Notes on a nanobody against CutA: which changes help, and why

The target is the divalent-cation tolerance protein CutA from an unclassified Candidatus Dependentiae bacterium; the sequence shown may be one domain of it. The binder is a nanobody, a single antibody domain that grips mainly with three loops, CDR1, CDR2 and CDR3. Every structure and every binding outcome below is computed, not measured.

Target sequence: MTKFIEVITTFEKIEETKKIATMIIENKLAGCCSIKSIESIYRWEGKIESAQEFQLTIKTKESLYKELEDFIVKNHCYQTPQIIALPIVNGFIAYLNWIEKETK

Starting design: QVKLQQSGGGLVQPGGSLRLSCAASESDFKFPEMGWYRQAPGNQRELVATISLVDITDYADSVKGRFTISRDNAKNTVYLQMNNLEPGDTAVYYCNLVLQEFAGIYYDYWGQGTQVTVSS

A model of the two together, with the target as the first chain:
Amino acid sequence: MTKFIEVITTFEKIEETKKIATMIIENKLAGCCSIKSIESIYRWEGKIESAQEFQLTIKTKESLYKELEDFIVKNHCYQTPQIIALPIVNGFIAYLNWIEKETK
Amino acid sequence: QVKLQQSGGGLVQPGGSLRLSCAASESDFKFPEMGWYRQAPGNQRELVATISLVDITDYADSVKGRFTISRDNAKNTVYLQMNNLEPGDTAVYYCNLVLQEFAGIYYDYWGQGTQVTVSS
Repeated sequence: MTKFIEVITTFEKIEETKKIATMIIENKLAGCCSIKSIESIYRWEGKIESAQEFQLTIKTKESLYKELEDFIVKNHCYQTPQIIALPIVNGFIAYLNWIEKETK
Repeated sequence: QVKLQQSGGGLVQPGGSLRLSCAASESDFKFPEMGWYRQAPGNQRELVATISLVDITDYADSVKGRFTISRDNAKNTVYLQMNNLEPGDTAVYYCNLVLQEFAGIYYDYWGQGTQVTVSS
């Protein structure tokens, strides 16, 4: 049974976010990548900081997670980027079938 | 600590070519931006070219079409191919590697500089 996931990562610049999203699709590591603007609030070196970022949301299958993670780590501008996977517990079957068709 | 070692440069006639290189000592770090800057005597350091980790480039207008920036991510090395050199390109060239921990958190590393002289 194919399990599907949504992988989330964040970037500082839109141009790089779009480039990496395109590369993910070209390598058949995902069916779809979506981008939205976010504000992140976090602690860094004892201080509360904020930053404007772009969230990349990636729809793919669980079997590709490790390869996708390695690809993102290799190409990501941050030294320790956020990369997390959320299970897709249900989905429109035609959409899920399309993800499987468009991935490795 | 990250140390940068530049090589290349020298004296060349107008219309000639040179290739500059700059390598970082730390292979464990990623540098999301690498670049070349130059400084002629009496002037401020000016941007020549930058390149991102995913090969997005930007060039100063004065060098477009003549200079090409490239990088080898496995070696943390940045290059500048300089073609059709002009006397106005005479300067000390500095590489810059940017390390980014997170959005808005940057550390800059600079090479020692290398002289490029274009004699007319």

Residues are numbered sequentially along each chain as shown, so the nanobody numbers are not those of an antibody numbering scheme.

In the starting model, all three loops of the binder touch the target. In CDR1, the side chain of K30 hydrogen-bonds to the backbone of the target's V73, H76 and Y78, and P32 rests against C77. In CDR2, L53 touches N75 and H76, V54 sits against K19, I20 and N75, and I56 lies over E15, E16 and K19. CDR3 covers the rest. Q100 hydrogen-bonds to E12 and touches Y78, and its backbone pairs with that of Q79. E101 lies against W44 and Q79, F102 meets Y42, E53 and Y78, I105 meets W44, and Y106 hydrogen-bonds to E12. The site is therefore mixed: charged residues such as E12, E16 and K19 lie close to aromatic ones such as Y42, W44 and Y78.

Each trial changes the best design so far, and its substitutions are kept only if the new design is predicted to bind better. Because every trial makes several substitutions together, credit and blame are usually shared.

Trial 1. The substitutions are Q100L + A103F + I105W, all in CDR3. Together they are predicted to weaken binding greatly, so none is kept. The original Q100 bonds to E12, A103 sits by E12 and Y78, and I105 rests on W44. The new complex is not modelled with confidence, so its contacts cannot be read. One plausible factor is that leucine's side chain cannot replace glutamine's hydrogen bond to E12.

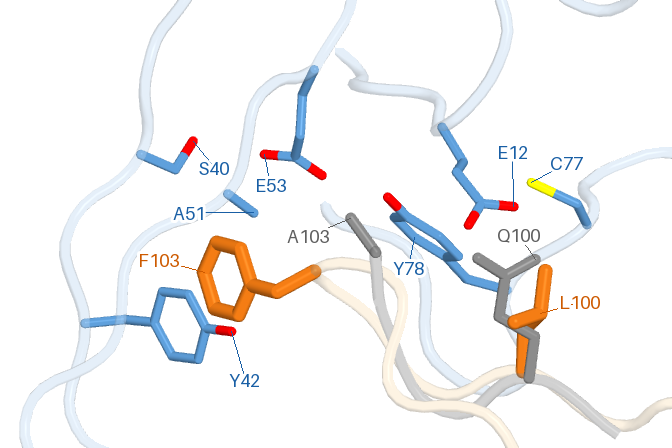
Close-up of Q100L and A103F, with the old side chain in gray, the new one in orange and the target's residues, including E12, Y42, E53 and Y78, in blue. Each close-up shows one of several predicted models, with close polar atoms joined by dashes; a bond that most other predictions lack is treated as absent in the text.

Trial 2. Here L53R + L99P + F102L + I105K are made together, and the result is predicted to bind far worse. The best design so far is unchanged. It has L53 on N75 and H76, L99 on Q79, F102 among Y42, E53 and Y78, and I105 on W44. Again the model gives no trustworthy placement for the replacements. R53 and K105 put charge where nonpolar side chains made contact, which may be part of the problem.

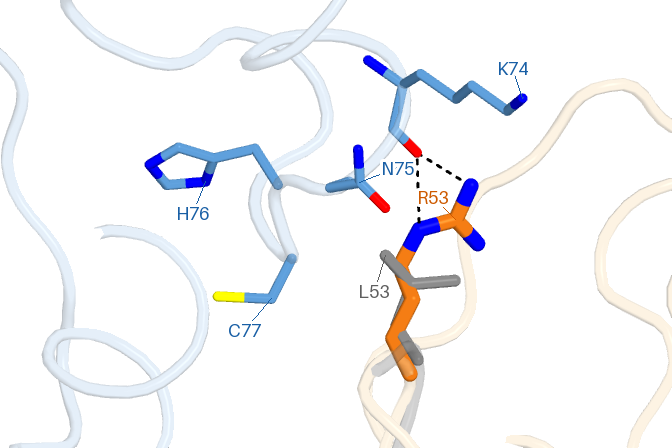
Close-up of L53R, with the target's K74, N75, H76 and C77.

Trial 3. F29Y + P32S + V54I touch CDR1 and CDR2, and this set is predicted to strengthen binding. All three carry forward. Position 29 grazes Q79 before and after, and S32 still rests on C77 as P32 did. I54 keeps the contacts of V54 with K19, I20 and N75, as well as the backbone hydrogen bond to K19, and adds E16. Isoleucine is slightly larger than valine, which probably explains the added contact. Two contacts elsewhere are lost, K30 against Q79 and a backbone hydrogen bond from G104 to E12, so the gain is not uniform.

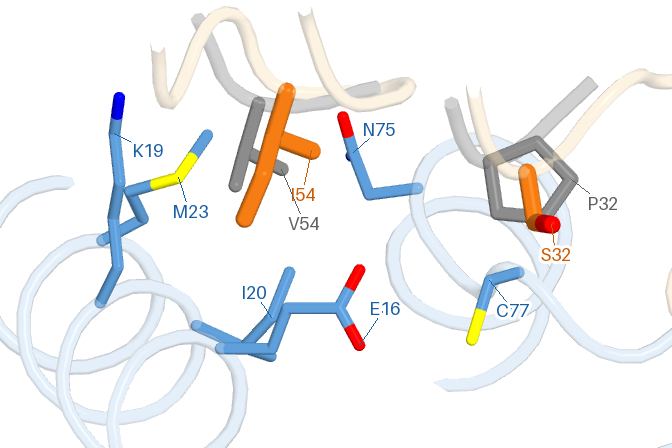
Close-up of P32S and V54I, with the target's E16, K19, I20, N75 and C77.

Trial 4. With I54K + F102I, the design is predicted to bind worse, and both substitutions are dropped. K54 hydrogen-bonds to N75, through both its side chain and its backbone, but no longer touches E16, K19 or I20. I102 still reaches the same three residues as F102: Y42, W44 and Y78. E101 even gains hydrogen bonds to T80, while L53 and S32 lose their contacts. A likely reason for the weaker prediction is that a charged lysine is a poor substitute for isoleucine beside the nonpolar I20.

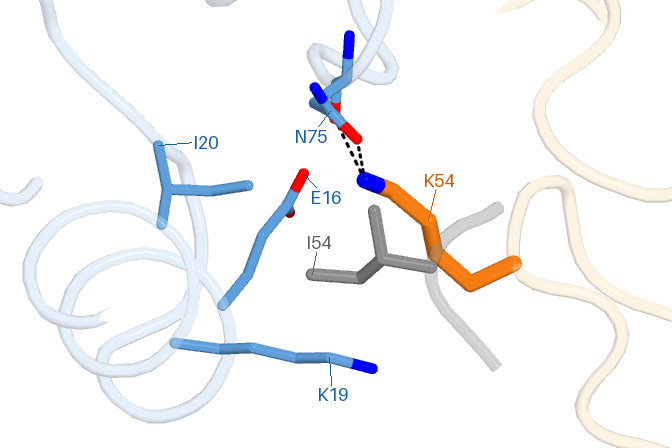
Close-up of I54K, with the target's E16, K19, I20 and N75.

Trial 5. The pair K30T + Y107K is predicted to weaken binding and is not kept. In the best design so far, the side chain of K30 bonds to the backbone of V73, H76 and Y78. T30 keeps only the hydrogen bond from its own backbone to Q79, probably because threonine is too short to reach the other three. Y107 only grazes W44 and E45, and K107 makes no lasting contact at all. E101 also loses its contact with Q79.

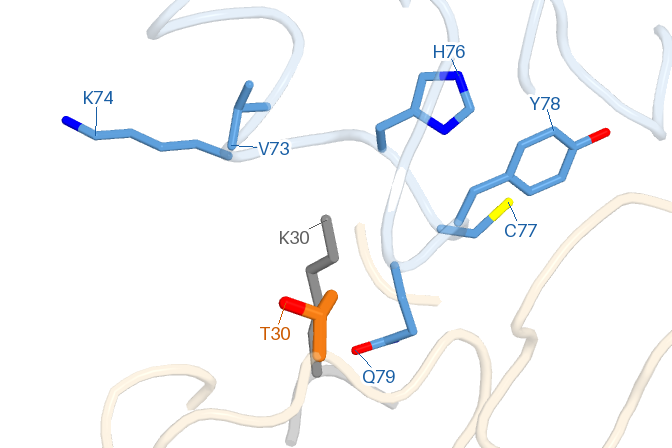
Close-up of K30T, with the target's V73, H76, Y78 and Q79.

Trial 6. Two positive charges enter CDR3 as G104R + Y106K, and binding is predicted to improve. Both become part of the best design so far. G104 had only slight contact with E12 and Y42; the side chain of R104 hydrogen-bonds to the backbone of S50 and lies against A51. Y106 had a hydrogen bond to E12, which K106 replaces with a salt bridge. Opposite charges attract, which offers a sensible reason for the gain, although K106 also sits near the like-charged K13. The trial does not separate the two substitutions.

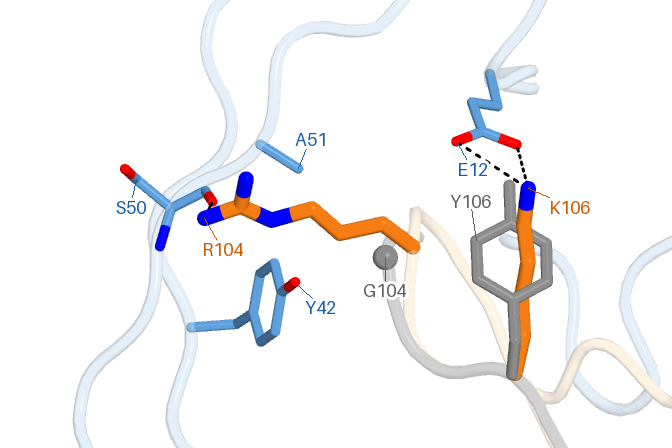
Close-up of G104R and Y106K, with the target's E12, Y42, S50 and A51.

Trial 7. I54Y + Q100S is tried next and is predicted to bind far worse, so the design reverts. Y54 still touches E16, K19 and I20, and its side chain bonds to the backbone of N75, but the backbone hydrogen bond to K19 is gone. S100 keeps its backbone pairing with Q79 yet loses both E12 and Y78, presumably because serine is much shorter than glutamine. Nearby, I56 also comes away from E15 and E16.

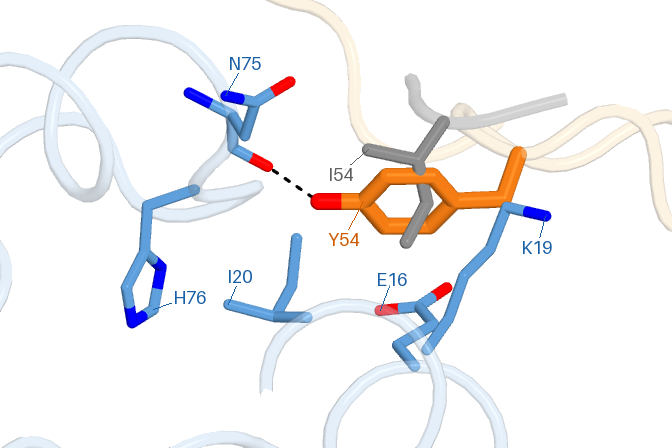
Close-up of I54Y, with the target's E16, K19, I20 and N75.

Trial 8. For S32Y + L53V, a large loss of binding is predicted, and neither is retained. Y32 rests on C77 just as S32 did. V53 moves to C77 and leaves N75 and H76, and the neighboring I54 loses E16, I20 and its hydrogen bond to K19. The smaller valine may fill the space less well than leucine, but the contacts alone do not fully explain so large a drop.

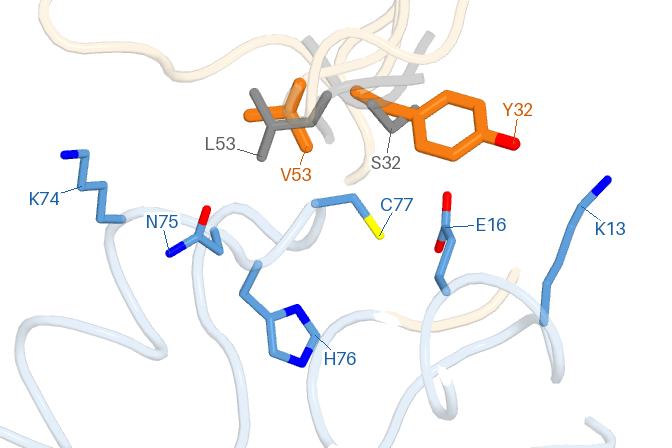
Close-up of S32Y and L53V, with the target's K13, E16, N75, H76 and C77.

Trial 9. S32I + I54Y + E101S is predicted to be far weaker than the best design so far, which stays in place. I32 keeps the contact with C77. Y54 now only brushes E16 and N75, having lost K19 and I20. S101 preserves the backbone pairing with Q79 and T80 but gives up the side chain's contact with W44 and its hydrogen bond to T80. Serine is probably too small to cover W44. Y107 does move onto W44, without rescuing the prediction.

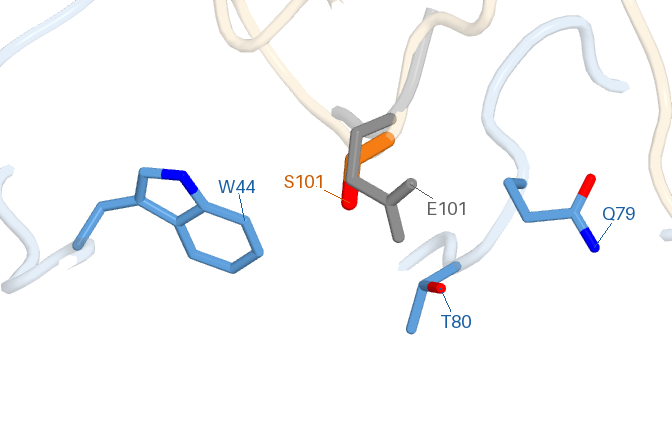
Close-up of E101S, with the target's W44, Q79 and T80.

Trial 10. Next come S32D + I56V + I105V, one in each loop; this combination is predicted to bind much worse and is set aside. D32 still touches C77 but lies close to E16, and repulsion between the two negative charges is a likely contributor. V56 makes no steady contact, where I56 covered E15, E16 and K19. V105 holds W44 but loses Y42.

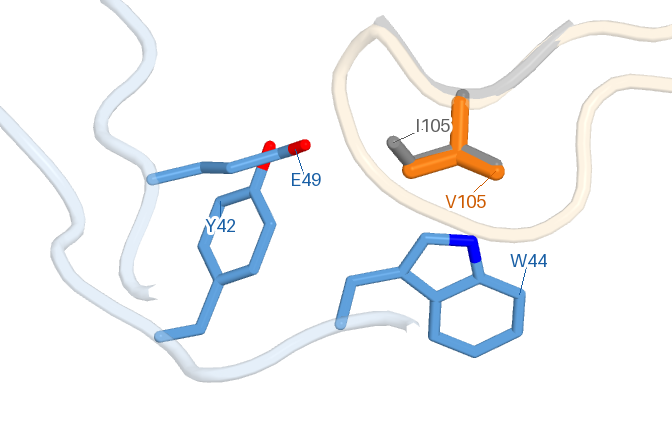
Close-up of I105V, with the target's Y42, W44 and E49.

Trial 11. E33D + L53Q + I54D + E101T is predicted to weaken binding severely, and all four are discarded. The complex is not modelled with confidence, so only the old contacts can be discussed. E33 sat loosely by K13, L53 touched N75 and H76, I54 lay over E16, K19, I20 and N75, and E101 met W44, Q79 and T80. D54 puts a negative charge where a nonpolar side chain had sat, partly against E16, and that may well be unfavorable.

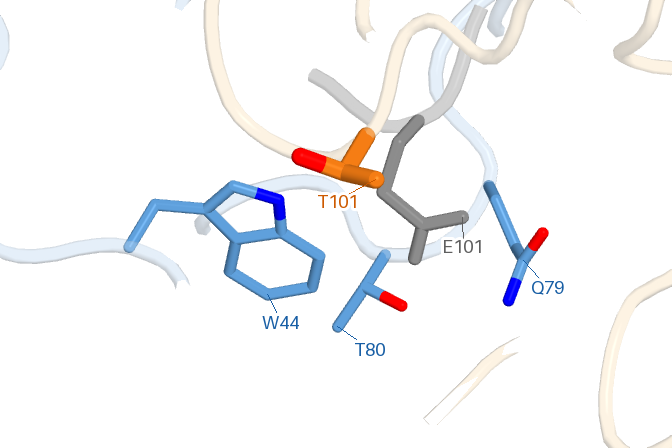
Close-up of E101T, with the target's W44, Q79 and T80.

Trial 12. The set Y29I + L53Q + F102S is also predicted to bind far worse, leaving the best design so far as it was. Q53 gains hydrogen bonds to E16 and to the backbone of N75, so new polar contacts do appear. S102 bonds to Y42 but loses W44 and Y78, probably because serine lacks the size and the ring of phenylalanine. I29 has no steady contact, and K30 loses its side-chain bonds to V73, H76 and Y78.

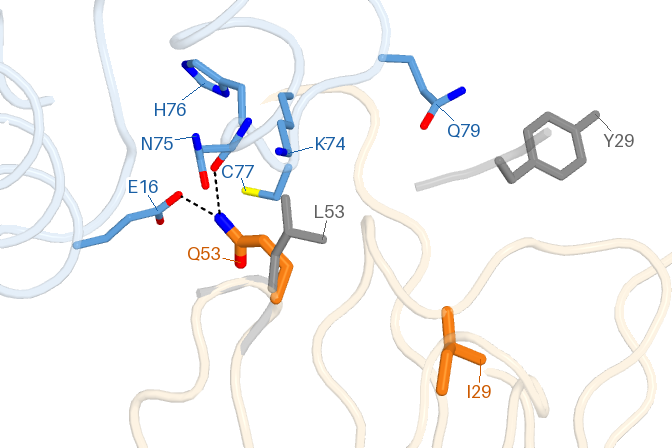
Close-up of Y29I and L53Q, with the target's E16, N75, H76, C77 and Q79.

Trial 13. Four substitutions, S32K + L53A + I56L + E101M, are predicted to weaken binding, and none is adopted. K32 bonds to the backbone of V73 and H76, but K30 loses its own bonds there and to Y78. A53 touches C77 instead of N75 and H76, as might be expected of a much smaller side chain. L56 keeps only a faint contact with K19. M101 retains W44, Q79 and the backbone pairing, though not the side-chain hydrogen bond to T80.

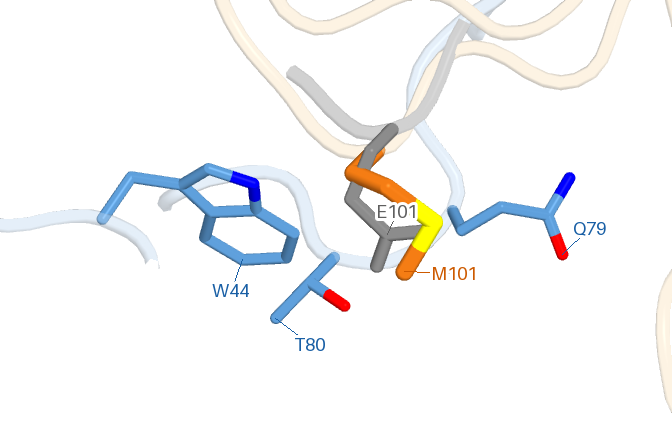
Close-up of E101M, with the target's W44, Q79 and T80.

Trial 14. L99I + E101V + F102Y + Y107F is predicted to strengthen binding, and all four are carried forward. I99 stays on Q79. V101 keeps W44 and the backbone pairing with Q79 and T80, without the side-chain bond of E101 to T80. Y102 touches Y42, E53 and Y78 and adds a hydrogen bond to T10, which the hydroxyl group of tyrosine makes possible. F107 now rests firmly on W44. Which of the four matters most cannot be told.

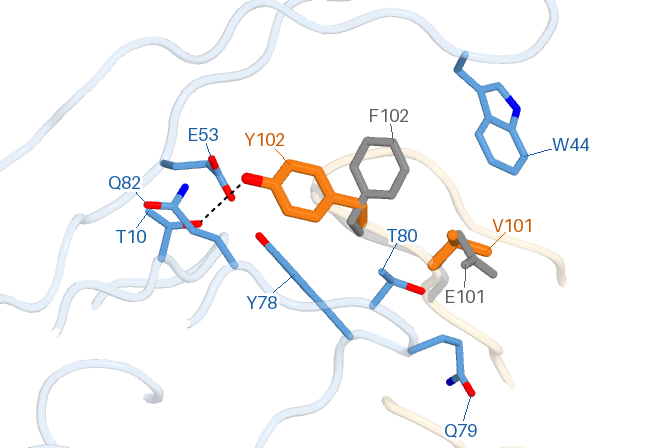
Close-up of E101V and F102Y, with the target's T10, W44, E53, Y78, Q79 and T80.

Trial 15. Trying E33W + L53A + Y102V gives a design predicted to bind far worse, so it goes no further. In the current best, E33 forms a salt bridge with K13; W33 only leans on that residue, since tryptophan has no charge to offer. A53 loses N75 and finds no replacement. V102 keeps Y78 but gives up Y42, E53 and the hydrogen bond to T10.

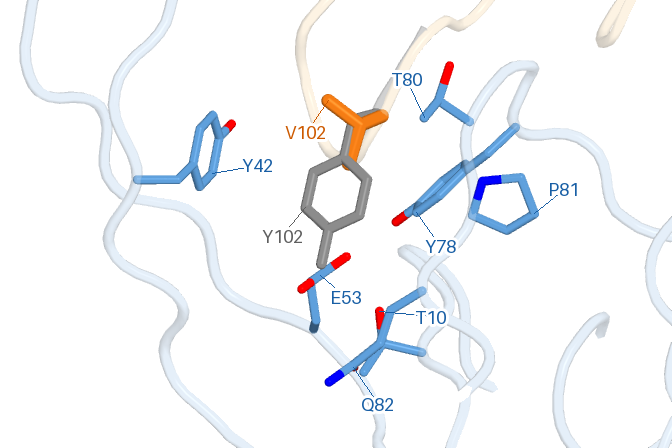
Close-up of Y102V, with the target's T10, Y42, E53 and Y78.

Trial 16. Y29W + L53W is predicted to bind about as well as the best design so far, which is therefore kept. W29 makes a fuller contact with Q79. W53 touches N75 and C77, and its side chain hydrogen-bonds to the backbone of K74. Against this, K30 loses its bond to Y78 and Y102 comes away from E53. These losses may offset the larger aromatic surfaces, but the contacts do not settle the matter.

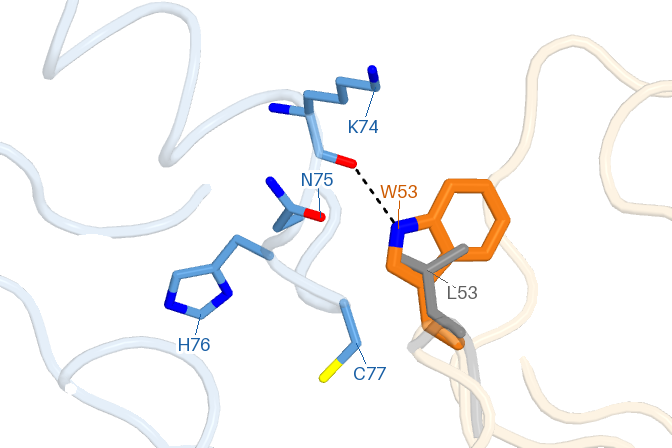
Close-up of L53W, with the target's K74, N75, H76 and C77.

Trial 17. Y102L + I105L is predicted to weaken binding, and both are dropped. L102 touches Y42 and W44 but loses E53, Y78 and the hydrogen bond to T10, which leucine's side chain cannot make. L105 keeps W44 and loses Y42. Nearby, V101 loses its backbone pairing with T80, and A103 loses its contact with Y42 and its hydrogen bond to Y78.

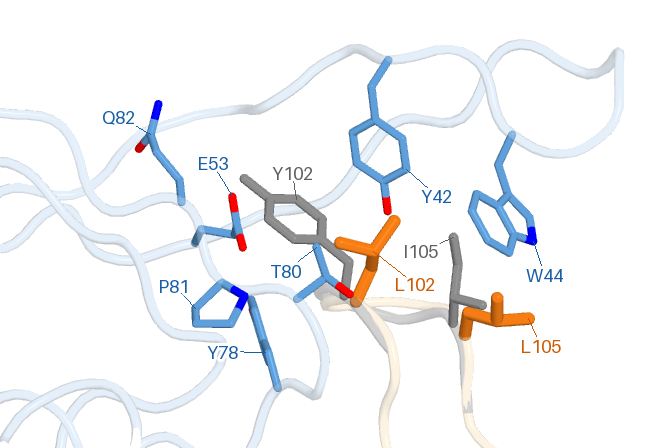
Close-up of Y102L and I105L, with the target's Y42, W44, E53 and Y78.

Trial 18. Finally, L53F + I54V + Y102K is predicted to bind worse, and the earlier design stands. F53 actually gains contacts, touching N75, H76 and C77. V54 holds E16 and K19 but no longer reaches I20 or N75, in keeping with its smaller size. K102 meets Y42 and W44 but loses T10, E53 and Y78, and V101 loses its backbone pairing with both Q79 and T80.

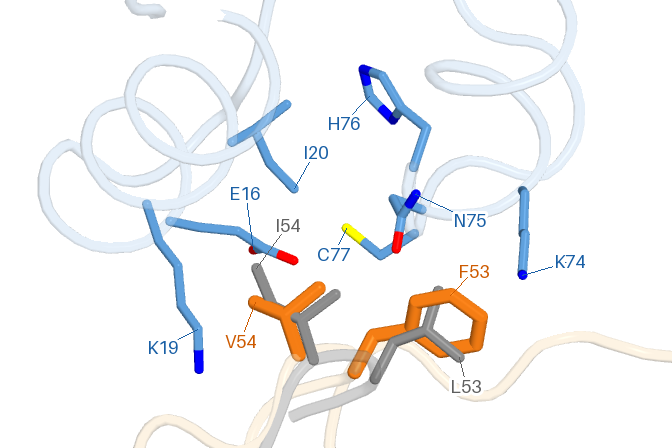
Close-up of L53F and I54V, with the target's E16, K19, I20, N75, H76 and C77.

The best design overall is the one from trial 14. It carries F29Y + P32S + V54I + L99I + E101V + F102Y + G104R + Y106K + Y107F relative to the start, and it is predicted to bind far better than the starting design, with a confidently modelled interface.

Final design: QVKLQQSGGGLVQPGGSLRLSCAASESDYKFSEMGWYRQAPGNQRELVATISLIDITDYADSVKGRFTISRDNAKNTVYLQMNNLEPGDTAVYYCNLVIQVYARIKFDYWGQGTQVTVSS

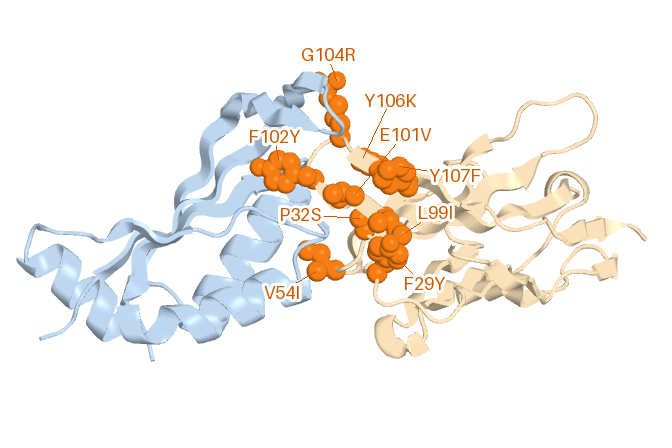
The whole final complex, with the target in pale blue, the binder in pale orange and the side chains that differ from the start shown as orange spheres.

What does this target want from a binder? No trial tests a substitution alone, so these lessons are what the predictions favor, not proven rules.

Along the target's E16, K19, I20 and N75, the predictions favor isoleucine at position 54. Valine, lysine, tyrosine and aspartate there all appear in weaker designs. Isoleucine at 56 also looks worth keeping, since valine and leucine both lose contact. At 53, leucine is the safe choice; tryptophan comes out about even, while smaller or polar replacements appear only in weaker sets.

Around V73 to Q79, a long, positively charged side chain at 30 suits the exposed backbone. Small serine is favored at 32, where larger or charged residues all come with losses, and glutamine at 100 suits E12 and Y78.

Against Y42, W44 and Y78, CDR3 should offer nonpolar and aromatic side chains: valine at 101, isoleucine at 105, phenylalanine at 107 and, above all, tyrosine at 102, which pairs a ring with a hydrogen bond to T10. Every other residue tried at 102 after the starting phenylalanine falls in a weaker design. Charge belongs at the edges, with lysine at 106 facing E12, glutamate at 33 facing K13 and arginine at 104 near A51.

What to avoid is charge in the nonpolar contacts, shortened side chains at 30 and 100, and the assumption that more contacts mean better predicted binding. Trials 16 and 18 both add contacts at position 53 without any predicted gain.